Engineer: The target is the PB1 domain of Arabidopsis thaliana NLP3: GMKVKAMFGDSMLRMSLLPHSRLTDLRREIAKRFGMDDVLRSNFSLKYLDDDQEWVLLTCDADLEECIQVYKSSSLKETIRILVHHP

The starting design is a 68-residue minibinder: MIESLSIEELLRLFREALERGDSEAVLQYIEEILFRASPEDQPKAQEAYEAYRRFRRERRQRRLARRQ

Folding the sequences together gives this model.
């Protein structure tokens, strides 16, 4: 699968993203891996870093599809960088 | 502080940021709107989110057009 690096505060983890993953699957895995309690699980945002080095909000499956398309269009196909944030 | 702003103030500031093309402000405000929107605010929050997506797509299109 596609390599993902997720960052939350000073914490970081690496995981794999399957091509057909839904945003709810991604959110569930992130919440699990960072050990989020019930309040935080419903209140964090996700952003990805695009090919212009701009953070882009991930709020629905269409946003995730765009994120994957950015990754696939990259000649280097490095790691999808995701920022996890609690506003 | 952005945390003390009402949803209505956030929506106004969001629209102003869209008009001036301030991508950092646009992102900051839309994230806060979506985080704090109540069920009552959902139609406005959804409309704002759709505007954010259009803004993002138009920015990418303009950048691609400059790659002559």
């Amino acid at each position: 699968g596609m390599k993902v690096k997720a960052m939350f505060g000073d914490s970081m983890l690496r995981m794999s993203l399957l091509p057909h993953s839904r945003l709810t699957d991604l959110r569930r895995e992130i919440a699990k891996r960072f050990g989020m309690d019930d309040v935080l699980r419903s209140n964090f945002s996700l952003k990805y870093l695009d090919d212009d080095q701009e953070w882009v909000l991930l709020t629905c499956d269409a946003d995730l599809e765009e994120c994957i398309q950015v990754y696939k269009s990259s000649s280097l196909k490095e790691t999808i960088r995701i920022l996890v944030h609690h506003p | 502080m952005i945390e003390s702003l009402s949803i209505e103030e956030l929506l106004r500031l969001f629209r102003e940021a869209l008009e001036r093309g301030d991508s950092e402000a646009v992102l900051q405000y839309i994230e806060e709107i979506l985080f704090r929107a109540s069920p009552e605010d959902q139609p406005k929050a959804q409309e704002a989110y759709e505007a954010y997506r259009r803004f993002r797509r138009e920015r990418r299109q303009r950048r691609l057009a400059r790659r002559q």

Where do they meet?

Analyst: Binder helix 2 lies against the target's strands around Ser45, Lys47 and Leu57, reaching the loop at Pro87. Helix 3 passes target Thr59 and an acidic surface including Asp52, Glu54, Asp63 and Glu66. Every structure and outcome here comes from computation, with no experimental measurement behind it.

Engineer: What does L27E+E31D+R60H do?

Analyst: It is predicted to be damaging, with no reliable placement on the target. Binder Leu27 originally packs against target Lys47, Trp55 and Leu57, while Glu31 pairs with that lysine. Burying a charge or shortening the acid could each be responsible.

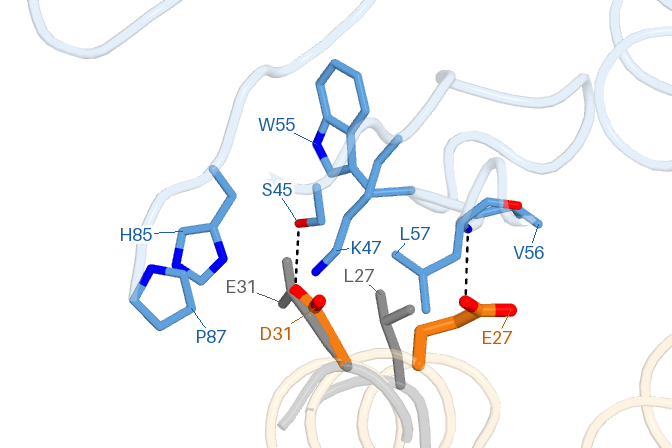
E31D and L27E near target Lys47 and Leu57, with old side chains gray, new ones orange and target residues blue. Each close-up shows one of several predicted models, with close polar atoms joined by dashes; the text goes by what most predictions agree on, which may be fewer bonds.

Engineer: And R53K+R56N+R59Y?

Analyst: This is also predicted to be damaging, leaving the docking uncertain. The starting binder's Arg53 pairs with target Asp63 and Glu66, and its Arg59 with Glu54. Less positive charge probably suits this surface poorly.

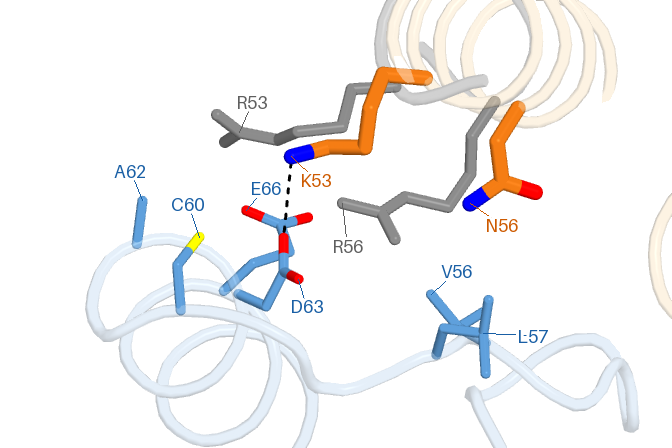
R56N and R53K near target Val56, Asp63 and Glu66.

Engineer: What about E31V+R59Y+R63M?

Analyst: The prediction is severely damaging, and no convincing complex emerges. The substitutions remove the charges pairing with target Lys47, Glu54 and Asp52, though their individual costs are inseparable.

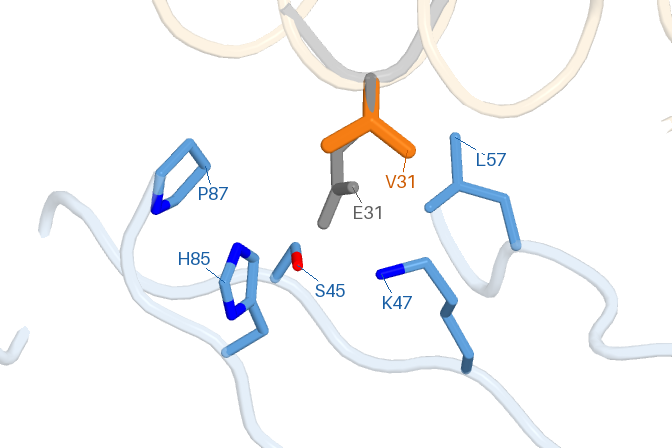
E31V overlaid on the earlier pose, near target Ser45 and Lys47.

Engineer: How does Y49L fare?

Analyst: It is predicted to be advantageous and becomes the parent sequence, the basis for further comparisons. Leucine retains packing on target Thr59 but gives up tyrosine's hydrogen bonds to Thr59 and Asp63. Binder Arg53 now hydrogen-bonds to that threonine, perhaps because the smaller neighbour leaves room.

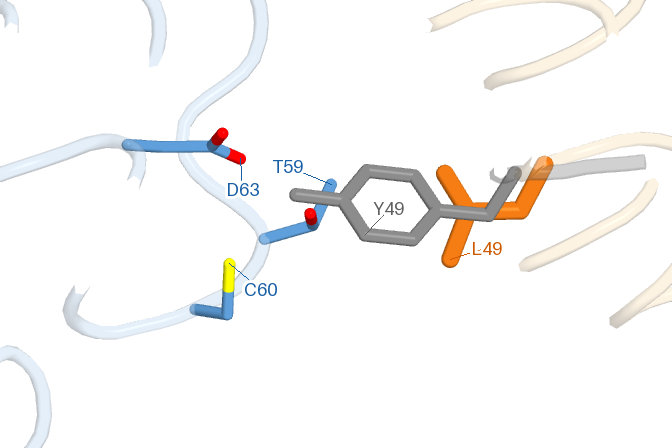
Y49L beside target Thr59 and Asp63.

Engineer: What follows from R53T+R60N+R67N?

Analyst: This round is predicted to be very damaging. The binder loses Arg53's bond to target Thr59, plus the salt bridges from Arg60 and Arg67 to target Asp51 and Asp52. Short, neutral replacements apparently lack the reach and charge required.

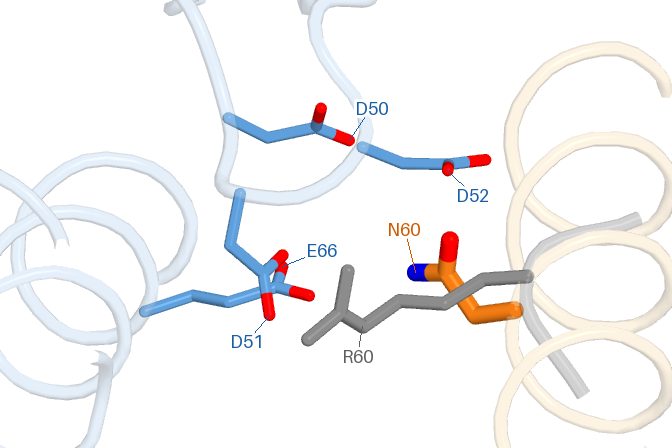
R60N near target Asp51 and Glu66.

Engineer: And E31N+R53N+R60Y?

Analyst: It is predicted to be strongly damaging, without a dependable pose. In the parent sequence, Glu31 hydrogen-bonds to target Ser45 and His85 and pairs with Lys47. Asparagine cannot supply that charge, but replacing both arginines may matter too.

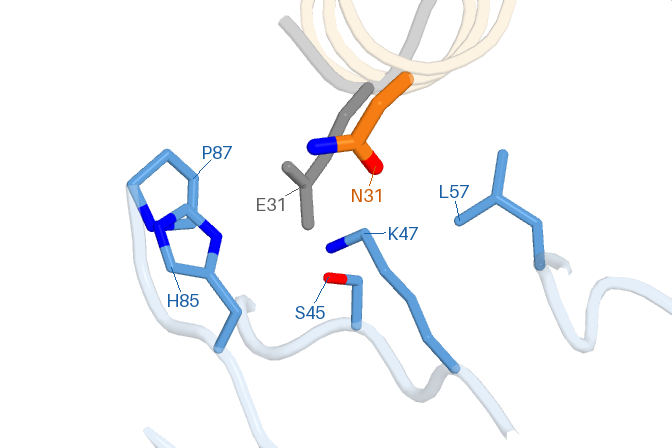
E31N near target Ser45, Lys47 and His85.

Engineer: What happens with E31R+F35N+R59N?

Analyst: A heavily damaging effect is predicted, and the placement is unresolved. Arginine would put a like charge near target Lys47. The asparagines remove the ring lying against target Asn43, His86 and Pro87, and a charged partner for Glu54.

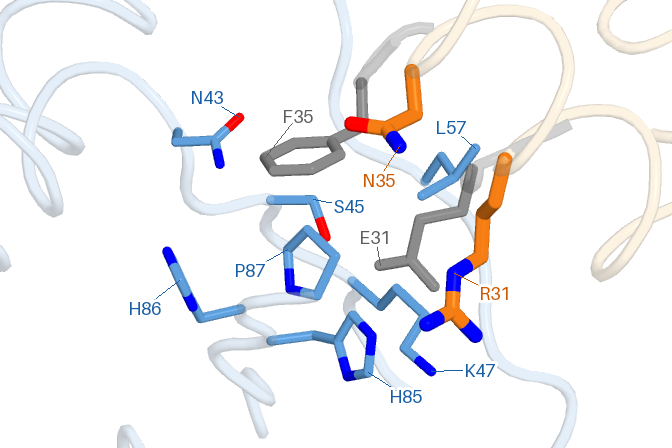
E31R and F35N near target Asn43, Lys47 and Pro87.

Engineer: How about E32Q+K44A+R56I?

Analyst: The combination is predicted to be advantageous and is carried forward. Binder Ile56 keeps packing on target Val56, a natural hydrophobic match, while surrendering salt bridges to Asp63 and Glu66. Binder Arg60 gains packing on target Val70, and Arg63 switches from target Glu54 to Asp51. Binder position 32 only grazes the target and 44 has no lasting contact, but no substitution is isolated.

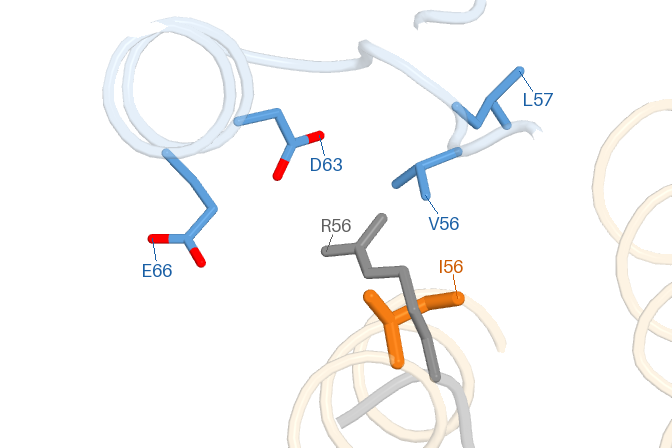
R56I near target Val56, Asp63 and Glu66.

Engineer: What does the reversal L49Y do?

Analyst: It is predicted to be damaging, so leucine stays. Tyrosine regains its hydrogen bonds to target Thr59 and Asp63, but binder Arg53 loses its bond to Thr59 and Arg60 its packing on target Val70. A residue's own bonds may come at its neighbours' expense.

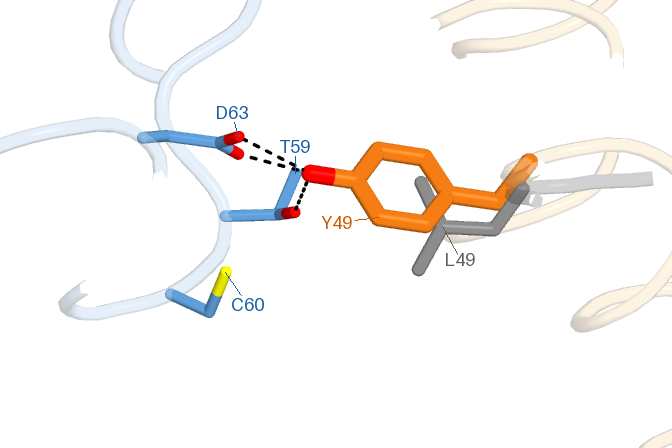
L49Y beside target Thr59 and Asp63.

Engineer: And V26A+L27V+R59K?

Analyst: This is predicted to be advantageous, giving a new parent sequence. Binder Val27 keeps packing on target Lys47 but loses Trp55 and Leu57. Binder Lys59 keeps the salt bridge to target Glu54 but loses Asp50, and position 26 makes no persistent contact. These reduced contacts do not explain the gain.

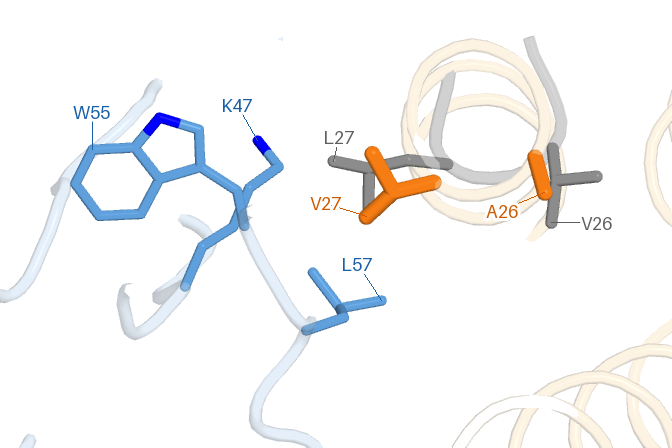
L27V and V26A with target Lys47, Trp55 and Leu57.

Engineer: What comes of R20K+V27R+R63M?

Analyst: The prediction is severely damaging, with no trustworthy arrangement. Binder Arg27 could repel target Lys47, while methionine cannot reproduce Arg63's salt bridges to target Asp50 and Asp51.

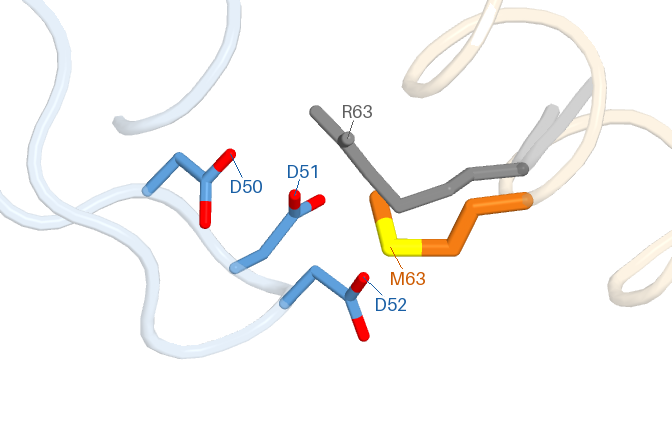
R63M near target Asp50, Asp51 and Asp52.

Engineer: And Y52V+R53F+K59N?

Analyst: It too is predicted to be very damaging, and no clear binding mode remains. Valine lacks the hydroxyl of binder Tyr52, which bonds to the target's Leu57 backbone. The other substitutions remove the charges facing target Asp63 and Glu54. Any of these could contribute.

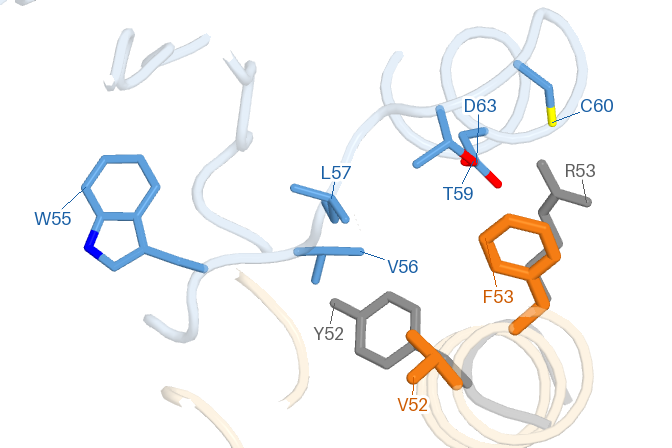
R53F and Y52V overlaid on the earlier pose, near target Leu57, Thr59 and Asp63.

Engineer: What about F35V+R53F+R63Y?

Analyst: This round is predicted to be strongly damaging. The binder shifts, and none of the new residues holds a steady contact. Their predecessors' packing around target Pro87 and salt bridges to Asp63, Asp50 and Asp51 disappear, as does binder Arg67's link to Asp51.

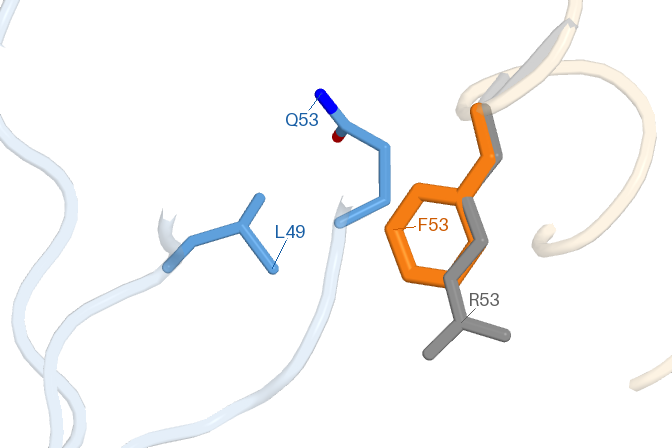
R53F with the old binder overlaid on the new pose, near target Leu49 and Gln53.

Engineer: How does S23A+E31T+F35W fare?

Analyst: A sharply damaging result is predicted. Binder Ala23 loses serine's hydrogen bond to target Glu54, Thr31 merely brushes target Ser45, Lys47 and Leu57, and Trp35 keeps target Asn43 and Pro87 but loses His86. A new salt bridge from binder Lys59 to target Asp52 apparently cannot compensate.

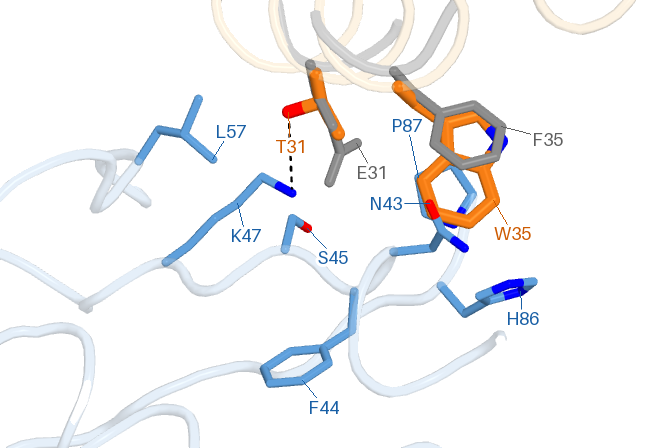
E31T and F35W near target Ser45, Lys47 and Pro87.

Engineer: What does I56Y do alone?

Analyst: It is predicted to be highly damaging. Tyrosine retains packing on target Val56 and adds packing and a hydrogen bond with Asp50, while binder Arg63 gains a salt bridge to target Asp52. The contacts leave the decline unexplained, although the ring may fit awkwardly.

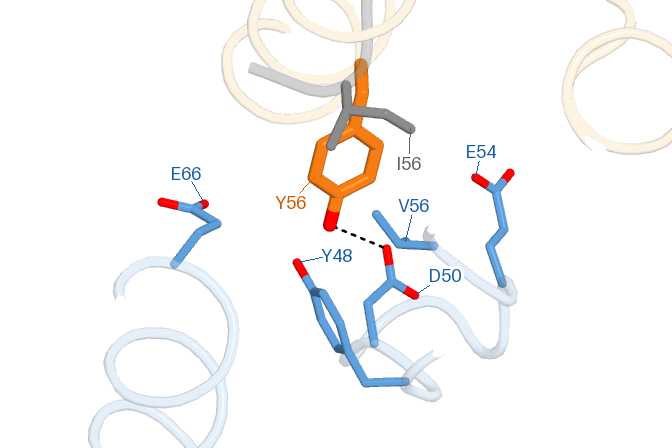
I56Y near target Asp50 and Val56.

Engineer: And V27K+I56Y+R67A?

Analyst: Together they are predicted to be severely damaging. Binder Lys27 trades packing on target Lys47 for contacts with Glu54, Leu57 and the Trp55 backbone, and Tyr56 again bonds to target Asp50. However, the binder loses Tyr52's backbone bond, Arg53's packing on target Cys60, and the Arg63 and Arg67 salt bridges to target Asp50 and Asp51. Since I56Y is damaging alone, the other substitutions' effects remain uncertain.

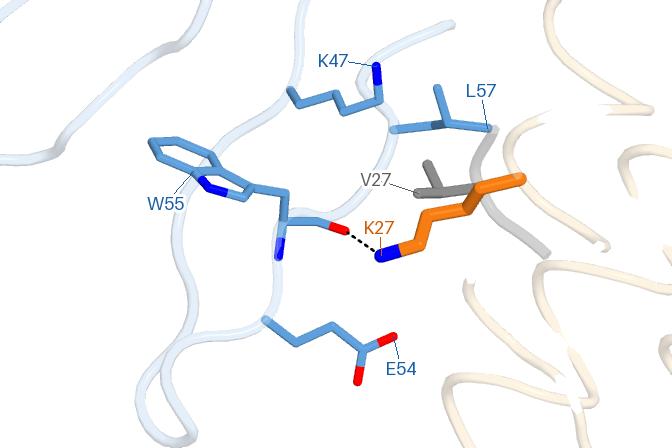
V27K near target Lys47, Glu54 and Trp55.

Engineer: Which design comes out best?

Analyst: The one carrying V26A+L27V+E32Q+K44A+Y49L+R56I+R59K, predicted to be far better than the start, with a confidently modelled interface: MIESLSIEELLRLFREALERGDSEAAVQYIEQILFRASPEDQPAAQEALEAYRRFIREKRQRRLARRQ

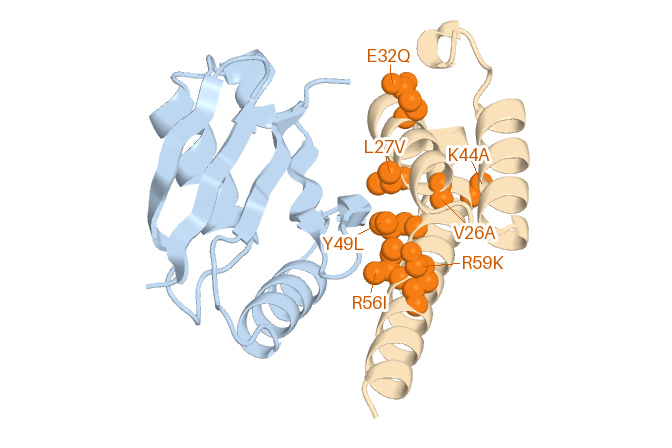
The final complex, with the target pale blue, the binder pale orange and changed side chains as orange spheres.

Engineer: What does this target want from a binder?

Analyst: On helix 2, the predictions favor Glu31 to reach target Ser45, Lys47 and His85, and Phe35 to cover the loop around target Pro87. Compact Val27 packs on target Lys47, and Ser23 bonds to target Glu54.

On helix 3, they favor aliphatic Leu49 and Ile56 against target Thr59 and Val56, with Tyr52 bonding to the target's Leu57 backbone. Long, positive side chains complete the interface: Arg53 at target Thr59 and Asp63, Lys59 at Glu54, Arg60 against Glu66 and Val70, and Arg63 and Arg67 at the acidic stretch from Asp50 to Asp52.

They disfavor tyrosine at binder positions 49 and 56, despite its extra hydrogen bonds. They also argue against replacing Glu31 or Phe35, putting a charge at 27, or broadly stripping helix 3 of positive charge, though that evidence comes only from combined substitutions.